Client: What surface of the target does the binder cover?

Consultant: The target is a DUF1836 domain-containing protein from Bacillota. The binder covers a largely acidic patch made of helices and adjoining loops, with an exposed phenylalanine among the charged side chains. None of these binders has been made or assayed, so every structure and binding effect here is a prediction.

Client: The target sequence is: MTSLFRMKELENLKKIVIPKWEEIPNRGLYKVELIKFVRGNLSPLFINDENFITSSMINNYVKQGHIKEPVNKKYYRDSIAQLLAIVIFKQAIQIDEISKGIAIELRSFTIRDIYDNFVEVFLDAKNKVLRRFGHKITIDFEVSDHHDKVLYYLAISLFTKLYTTAIIKNR

The starting design, a 63-residue minibinder, is: MLTLRERADIILKRYYRGGEEGRRRALRPADAAELREALRQMSPRARRFVRRRARRLREEAAR

Predicted starting complex, target first:
Amino acid sequence: MTSLFRMKELENLKKIVIPKWEEIPNRGLYKVELIKFVRGNLSPLFINDENFITSSMINNYVKQGHIKEPVNKKYYRDSIAQLLAIVIFKQAIQIDEISKGIAIELRSFTIRDIYDNFVEVFLDAKNKVLRRFGHKITIDFEVSDHHDKVLYYLAISLFTKLYTTAIIKNR
Amino acid sequence: MLTLRERADIILKRYYRGGEEGRRRALRPADAAELREALRQMSPRARRFVRRRARRLREEAAR
Repeated sequence: MTSLFRMKELENLKKIVIPKWEEIPNRGLYKVELIKFVRGNLSPLFINDENFITSSMINNYVKQGHIKEPVNKKYYRDSIAQLLAIVIFKQAIQIDEISKGIAIELRSFTIRDIYDNFVEVFLDAKNKVLRRFGHKITIDFEVSDHHDKVLYYLAISLFTKLYTTAIIKNR
Repeated sequence: MLTLRERADIILKRYYRGGEEGRRRALRPADAAELREALRQMSPRARRFVRRRARRLREEAAR
């Protein structure tokens, strides 16, 4: 067993799940509700960072075209899904790069298709990085093309960073 | 350049969105072989993606 004070943060990270497409509300969330939803689902990824999502950030993402504009001040499932992916992956790469990757996929597929794939890769990468035992570290995954490889590398890099942060943050 | 998922999706869209003519074309040996070959090269996760995609195209066509 590792240090008692690091065990809780790492344990929370290992247990994280993100909402599946059907678990994302589509009734329309006002911005305050949206922030609460994102914080309720993603806080284990943001150790000692309670301001990882703010009203100002959401406004900027809309203005810059990273997420769809709200309709009558309400954010719907498409926007919420985009926001979840951005908030998660901006820890590893620039937001413009995330948005470009999503835009490329949208030429052929829907936001739902892209989001389902993202969730699957995210959870698989989490398990592959965080469920290592002993002194030999091997991370195995199959990819079909460069797109698959890029998404896995991004998710793996995120979880290796988060593991490192969980271990050293209380120093 | 088209990914394996996009190659498969083109044929799936031809089948489900192309009406009677599109369906007939998608069932011809050339398209059937291309879909089979694209699927063969895919990882299990990519095949799941394509299966979900096919289901959604089928549902769309049934409306």

How do they fit together?

Consultant: The binder's first helix meets target Glu105, Ser108 and Phe109. Its fourth helix lays Phe49 and a row of arginines along the target stretch from Phe109 to Val121. Binder Thr3, Leu4 and Ser43 rest on the target segment running from Glu142 to His147.

Client: What happens with L4M/R45Y?

Consultant: This candidate is predicted to weaken binding greatly, and no reliable complex emerges. In the starting design, binder Leu4 rests against target Ser144. Binder Arg45 hydrogen-bonds to target Asn117, forms a salt bridge with Asp148 and lies against Glu120, Val121 and Tyr152. A rigid tyrosine ring may fit that polar site poorly, but the methionine could also be responsible.

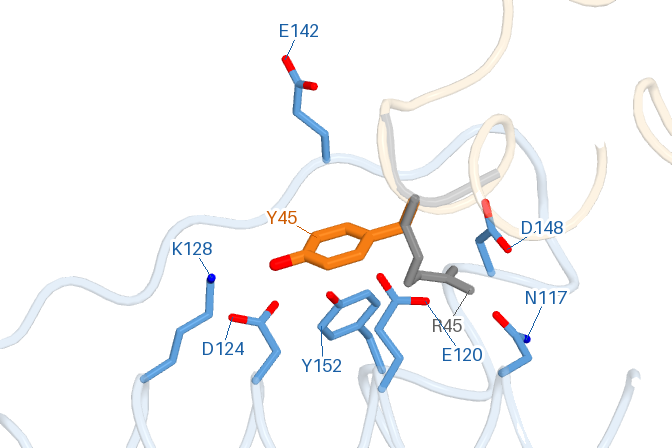
R45Y is overlaid on the earlier pose near target Asn117, Glu120, Asp148 and Tyr152, with the old side chain gray, the new one orange and target residues blue. The close-ups each come from a single predicted structure, whose polar contacts are dashed; some don't hold up in repeat predictions, and the text doesn't count them.

Client: And R52L?

Consultant: It is predicted to weaken binding relative to the starting design. Arg52, on the binder's fourth helix, forms a salt bridge with target Glu120, whereas leucine only grazes Asp116. Binder Arg53 gains some packing against target Asp113, but that apparently does not make up for losing a charge pair on an acidic surface.

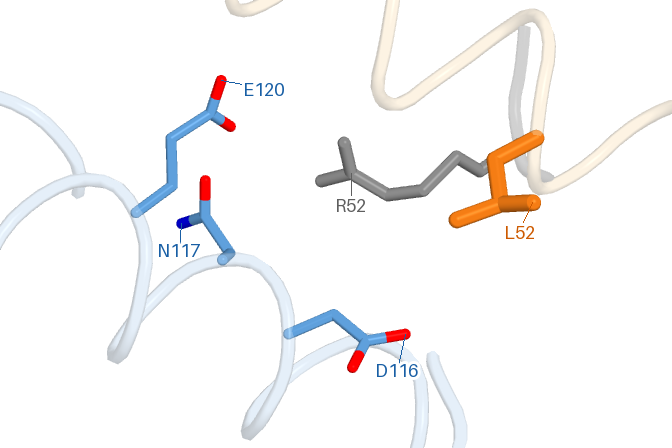
R52L is shown with target Asp116, Asn117 and Glu120.

Client: How does R45F/R48F fare?

Consultant: A large loss of binding is predicted, with no dependable placement of the binder. Both arginines lie on the fourth helix, where Arg45 pairs with target Asp148 and Arg48 with target Glu120. Phenylalanine offers neither charge nor side-chain hydrogen bonds, so the rings probably suit these carboxylates badly. Their separate effects are unknown.

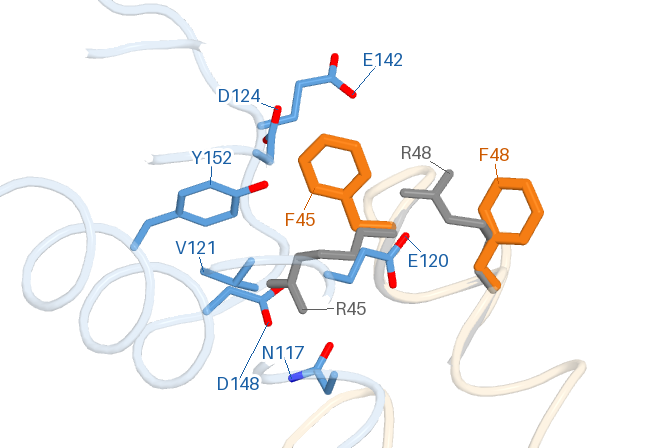
R45F/R48F is overlaid on the earlier pose beside target Asn117, Glu120, Val121 and Asp148.

Client: What about T3V?

Consultant: That substitution is predicted to weaken binding. Thr3, in the loop before the binder's first helix, touches target Asp145 and His147, and valine keeps only Asp145. Elsewhere, binder Arg53 packs against target Asp113 but loses its hydrogen bond to the Ser108 backbone. Valine resembles threonine in shape, so the missing hydroxyl may matter in these polar surroundings.

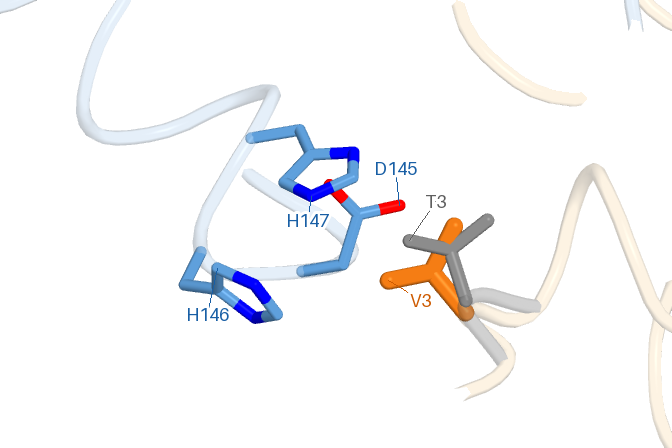
T3V is shown with target Asp145, His146 and His147.

Client: What does T3S/R5K do?

Consultant: The pair is predicted to strengthen binding, and it becomes the best design so far. Binder Ser3 keeps a hydroxyl and touches target Asp145, though not His147. On the first helix, Arg5 had paired with target Glu105 and leaned on Phe109, while Lys5 instead forms salt bridges with Asp145 and Asp148. Anchoring to those aspartates is a plausible source of the gain, although neither substitution is assessed alone.

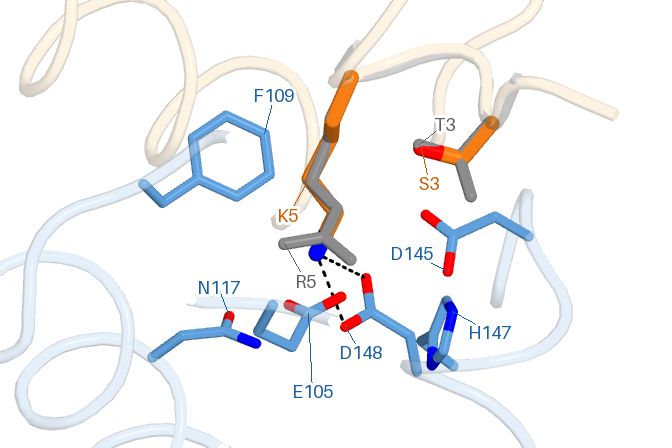
T3S/R5K is shown with target Glu105, Phe109, Asp145, His147 and Asp148.

Client: With those carried forward, what about F49L?

Consultant: Binding is predicted to weaken sharply, and the complex can no longer be modelled with confidence. Phe49, on the binder's fourth helix, packs against target Phe109, Asp113 and Asn117. Leucine is also hydrophobic, but smaller and not flat. Since it is the only change, the position seems to need the ring's size or shape.

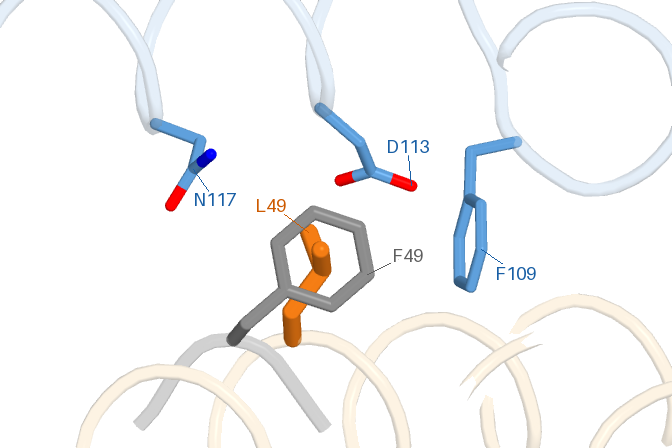
F49L is shown with target Phe109, Asp113 and Asn117.

Client: How about A46H/R53M?

Consultant: These fourth-helix substitutions are predicted to weaken binding severely, leaving the binder's position uncertain. Binder Ala46 only brushes target Ser144. Binder Arg53 hydrogen-bonds to the target's Ser108 backbone, lies on Phe109 and pairs with Asp113. Methionine cannot reproduce those polar interactions, and histidine may crowd the space alanine occupied. Either could account for the result.

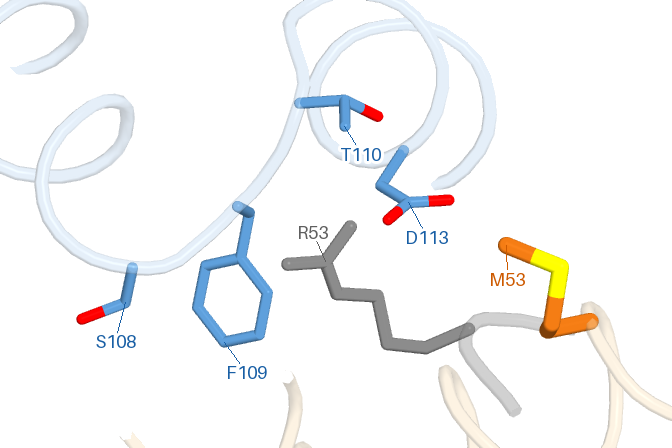
R53M is shown with target Ser108, Phe109, Thr110 and Asp113.

Client: What is the outcome for S3T/D9Q?

Consultant: It is predicted to weaken binding compared with the best design so far. Binder Thr3 regains contact with target His147. On the first helix, Gln9 keeps the packing that Asp9 had on target Phe109 and adds a hydrogen bond to the Ser108 backbone. However, binder Arg53 loses its own bond to that backbone, while packing more against Asp113. The new bond may simply displace an existing one.

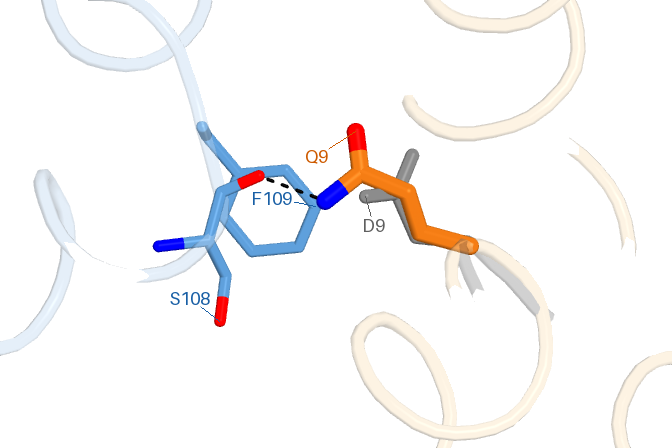
D9Q is shown with target Ser108 and Phe109.

Client: And D9S?

Consultant: Predicted binding is essentially unchanged, so the substitution is not adopted. Where binder Asp9 packed on target Phe109, the shorter serine only skims Ser108 and Phe109. Binder Lys13 picks up a hydrogen bond to the target's Ser108 backbone. The aspartate's packing appears to be either minor or easily compensated.

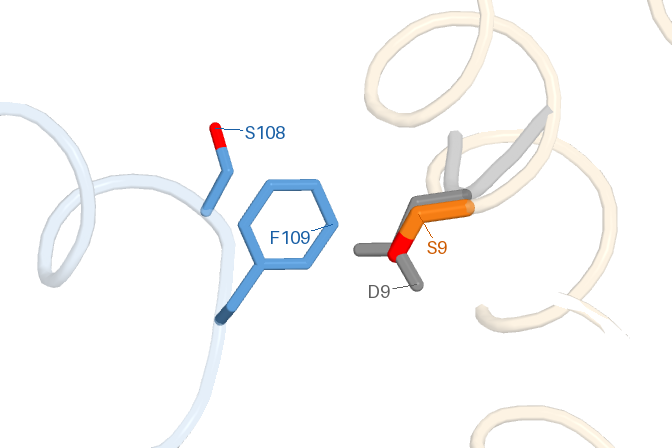
D9S is shown beside target Ser108 and Phe109.

Client: What about D9S/R17L?

Consultant: This combination is predicted to strengthen binding and is now the best design so far. Binder Ser9 again makes only glancing contact with target Ser108 and Phe109. Position 17, also on the first helix, has no lasting target contact as either arginine or leucine. Because D9S alone was neutral, R17L seems to make the difference, at least alongside Ser9. The contacts do not explain why.

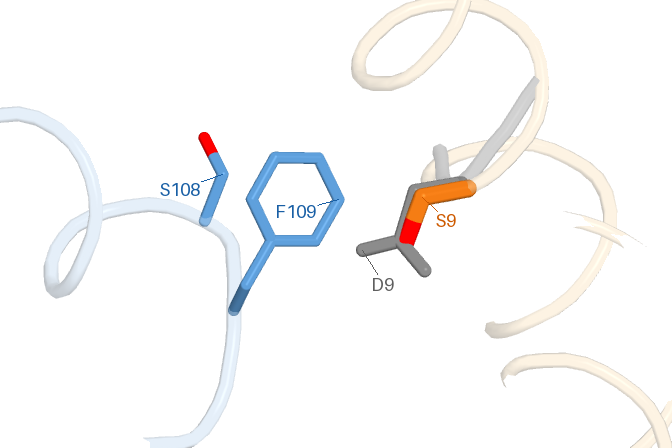
The D9S substitution of this pair is shown with target Ser108 and Phe109.

Client: Building on that design, what does K5Q/R56K give?

Consultant: It is predicted to weaken binding substantially, and no trustworthy arrangement is found. Glutamine removes the charge that binder Lys5 uses to pair with target Asp145 and Asp148. Arg56, on the binder's fourth helix, bridges target Asp113 and Asp116 while lying against the similarly charged Arg112. Lysine keeps that charge but changes its reach and hydrogen-bonding geometry. Both ends of the interface are altered, so the cause remains open.

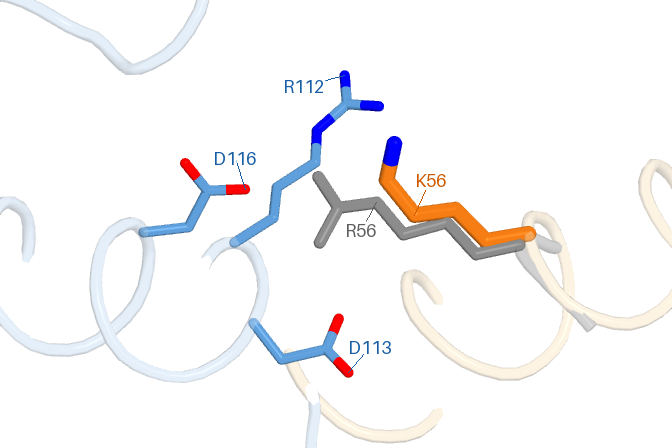
R56K is overlaid on the earlier pose near target Arg112, Asp113 and Asp116.

Client: How does R45Q compare?

Consultant: The glutamine is predicted to strengthen binding, giving a new best design so far. In the preceding design, binder Arg45 has different partners than at the start, forming salt bridges with target Glu120 and Asp124 and a hydrogen bond with Tyr152. Gln45 instead hydrogen-bonds to Asn117 and Asp148 and packs on Val121. Binder Arg52 also gains contact with target Asp116. A shorter, neutral amide seems to fit this spot better, even at the cost of salt bridges.

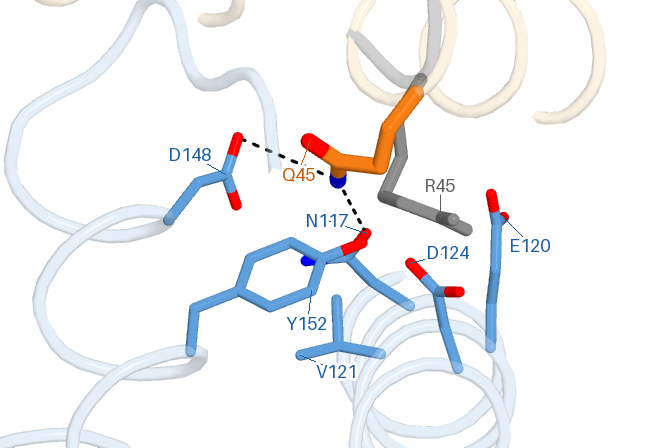
R45Q is shown with target Asn117, Glu120, Val121, Asp124, Asp148 and Tyr152.

Client: With Gln45 in place, what about F49G/R56K?

Consultant: The prediction is for much weaker binding, without a credible bound structure. Glycine removes the binder ring that lay against target Phe109, Asp113 and Asn117, and it tends to destabilize helices. Lys56 may also disturb the pairing with target Asp113 and Asp116. Given the F49L result, losing the ring could be enough, though the lysine is not cleared.

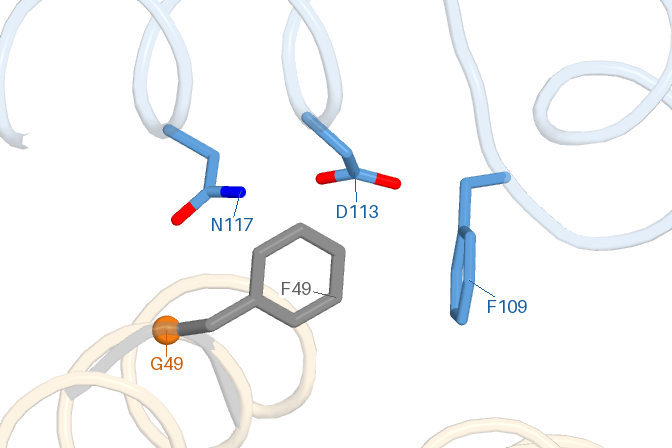
F49G is overlaid on the earlier pose beside target Phe109, Asp113 and Asn117.

Client: And M42L/F49N?

Consultant: This candidate is predicted to weaken binding drastically, and its docking is unresolved. Met42, in the loop before the binder's fourth helix, makes only marginal contact with target Ser144. Asparagine at binder position 49 is small and polar, and unlikely to cover target Phe109 as the ring does. That is the likelier cause, although Leu42 could affect the binder's own packing.

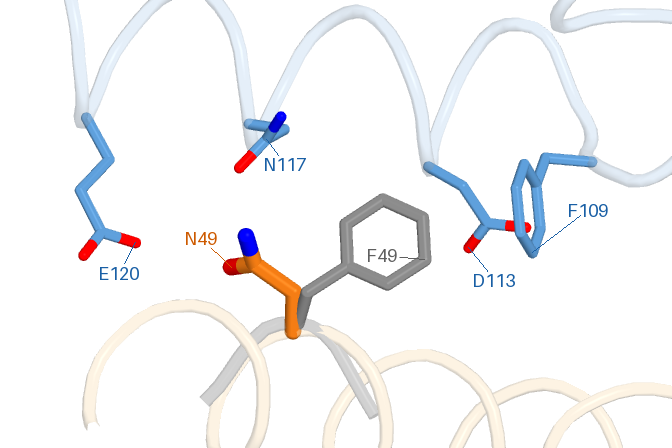
F49N is shown with target Phe109, Asp113, Asn117 and Glu120.

Client: What happens with R53Y/R56N?

Consultant: Binding is predicted to stay about level, so the best design so far stands. Binder Tyr53 packs on target Phe109 and Asp113, giving up the arginine's salt bridge and backbone hydrogen bond. Binder Asn56 exchanges salt bridges to target Asp113 and Asp116 for hydrogen bonds to Arg112 and Asp113, and removes the like-charge pairing with Arg112. Binder Lys5 and Ser9 also settle against target Phe109, and Lys13 bonds to the Ser108 backbone. These gains and losses appear to balance.

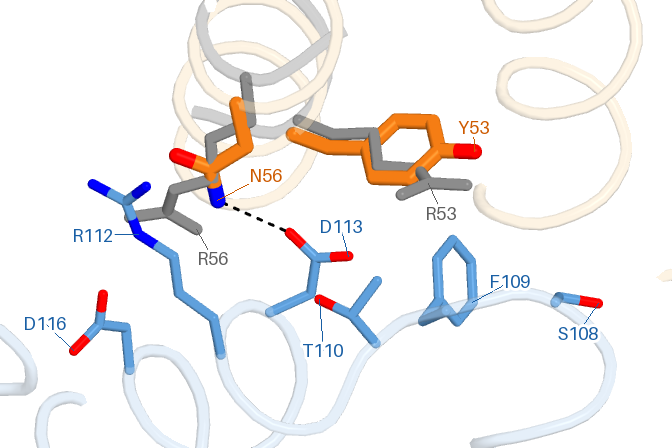
R53Y/R56N is shown with target Ser108, Phe109, Arg112, Asp113 and Asp116.

Client: What about R48N/F49L?

Consultant: Together they are predicted to weaken binding markedly, with no convincing fit to the target. Binder Asn48 cannot keep the arginine's salt bridge to target Glu120, and Leu49 removes the ring from Phe109, Asp113 and Asn117. F49L was already very damaging alone, so this says little about position 48.

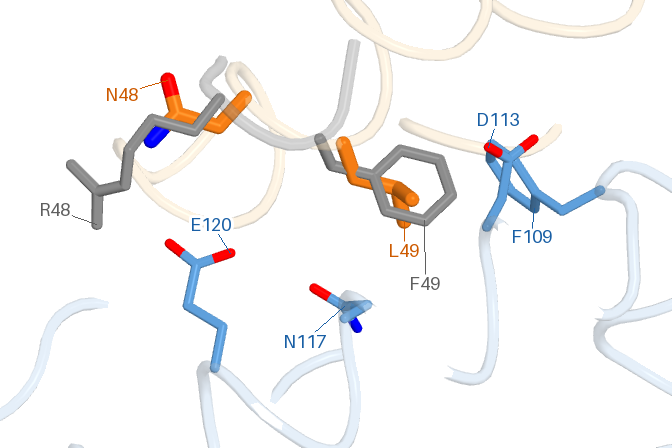
R48N/F49L is shown with target Phe109, Asp113, Asn117 and Glu120.

Client: Which design is best overall?

Consultant: The one carrying T3S/R5K/D9S/R17L/R45Q. It has a confidently modelled interface and is predicted to bind far more strongly than the starting design.

Its sequence is: MLSLKERASIILKRYYLGGEEGRRRALRPADAAELREALRQMSPQARRFVRRRARRLREEAAR

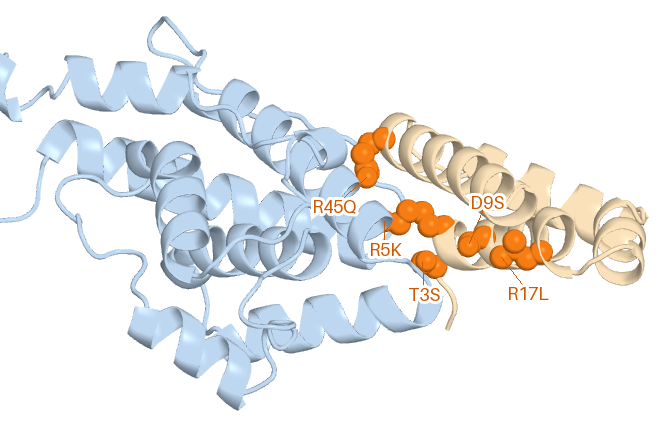
The whole final complex is shown with the target pale blue, the binder pale orange and the side chains that differ from the start as orange spheres.

Client: What does this target want from a binder?

Consultant: The predictions favor phenylalanine at binder position 49, against target Phe109, Asp113 and Asn117. Around it, they favor positive side chains facing carboxylates: Arg52 toward target Glu120 and, with less direct evidence, Arg48 toward Glu120 and Lys5 toward Asp148. At position 45 they prefer glutamine, hydrogen-bonding to target Asn117 and Asp148. Arg53 and Arg56 serve the area around target Asp113, though tyrosine and asparagine together do about as well.

The small, polar Ser3 is favored in combination with Lys5, and Ser9 in combination with Leu17, which lies outside the interface. Binder Glu6 on target Ser108 and Ser43 on target Ser144 persist in the final model but are never varied.

The predictions argue against smaller side chains at position 49, leucine at 52 and valine at 3. Aromatic rings at 45 and lysine at 56 also call for caution, although they appear only in paired substitutions.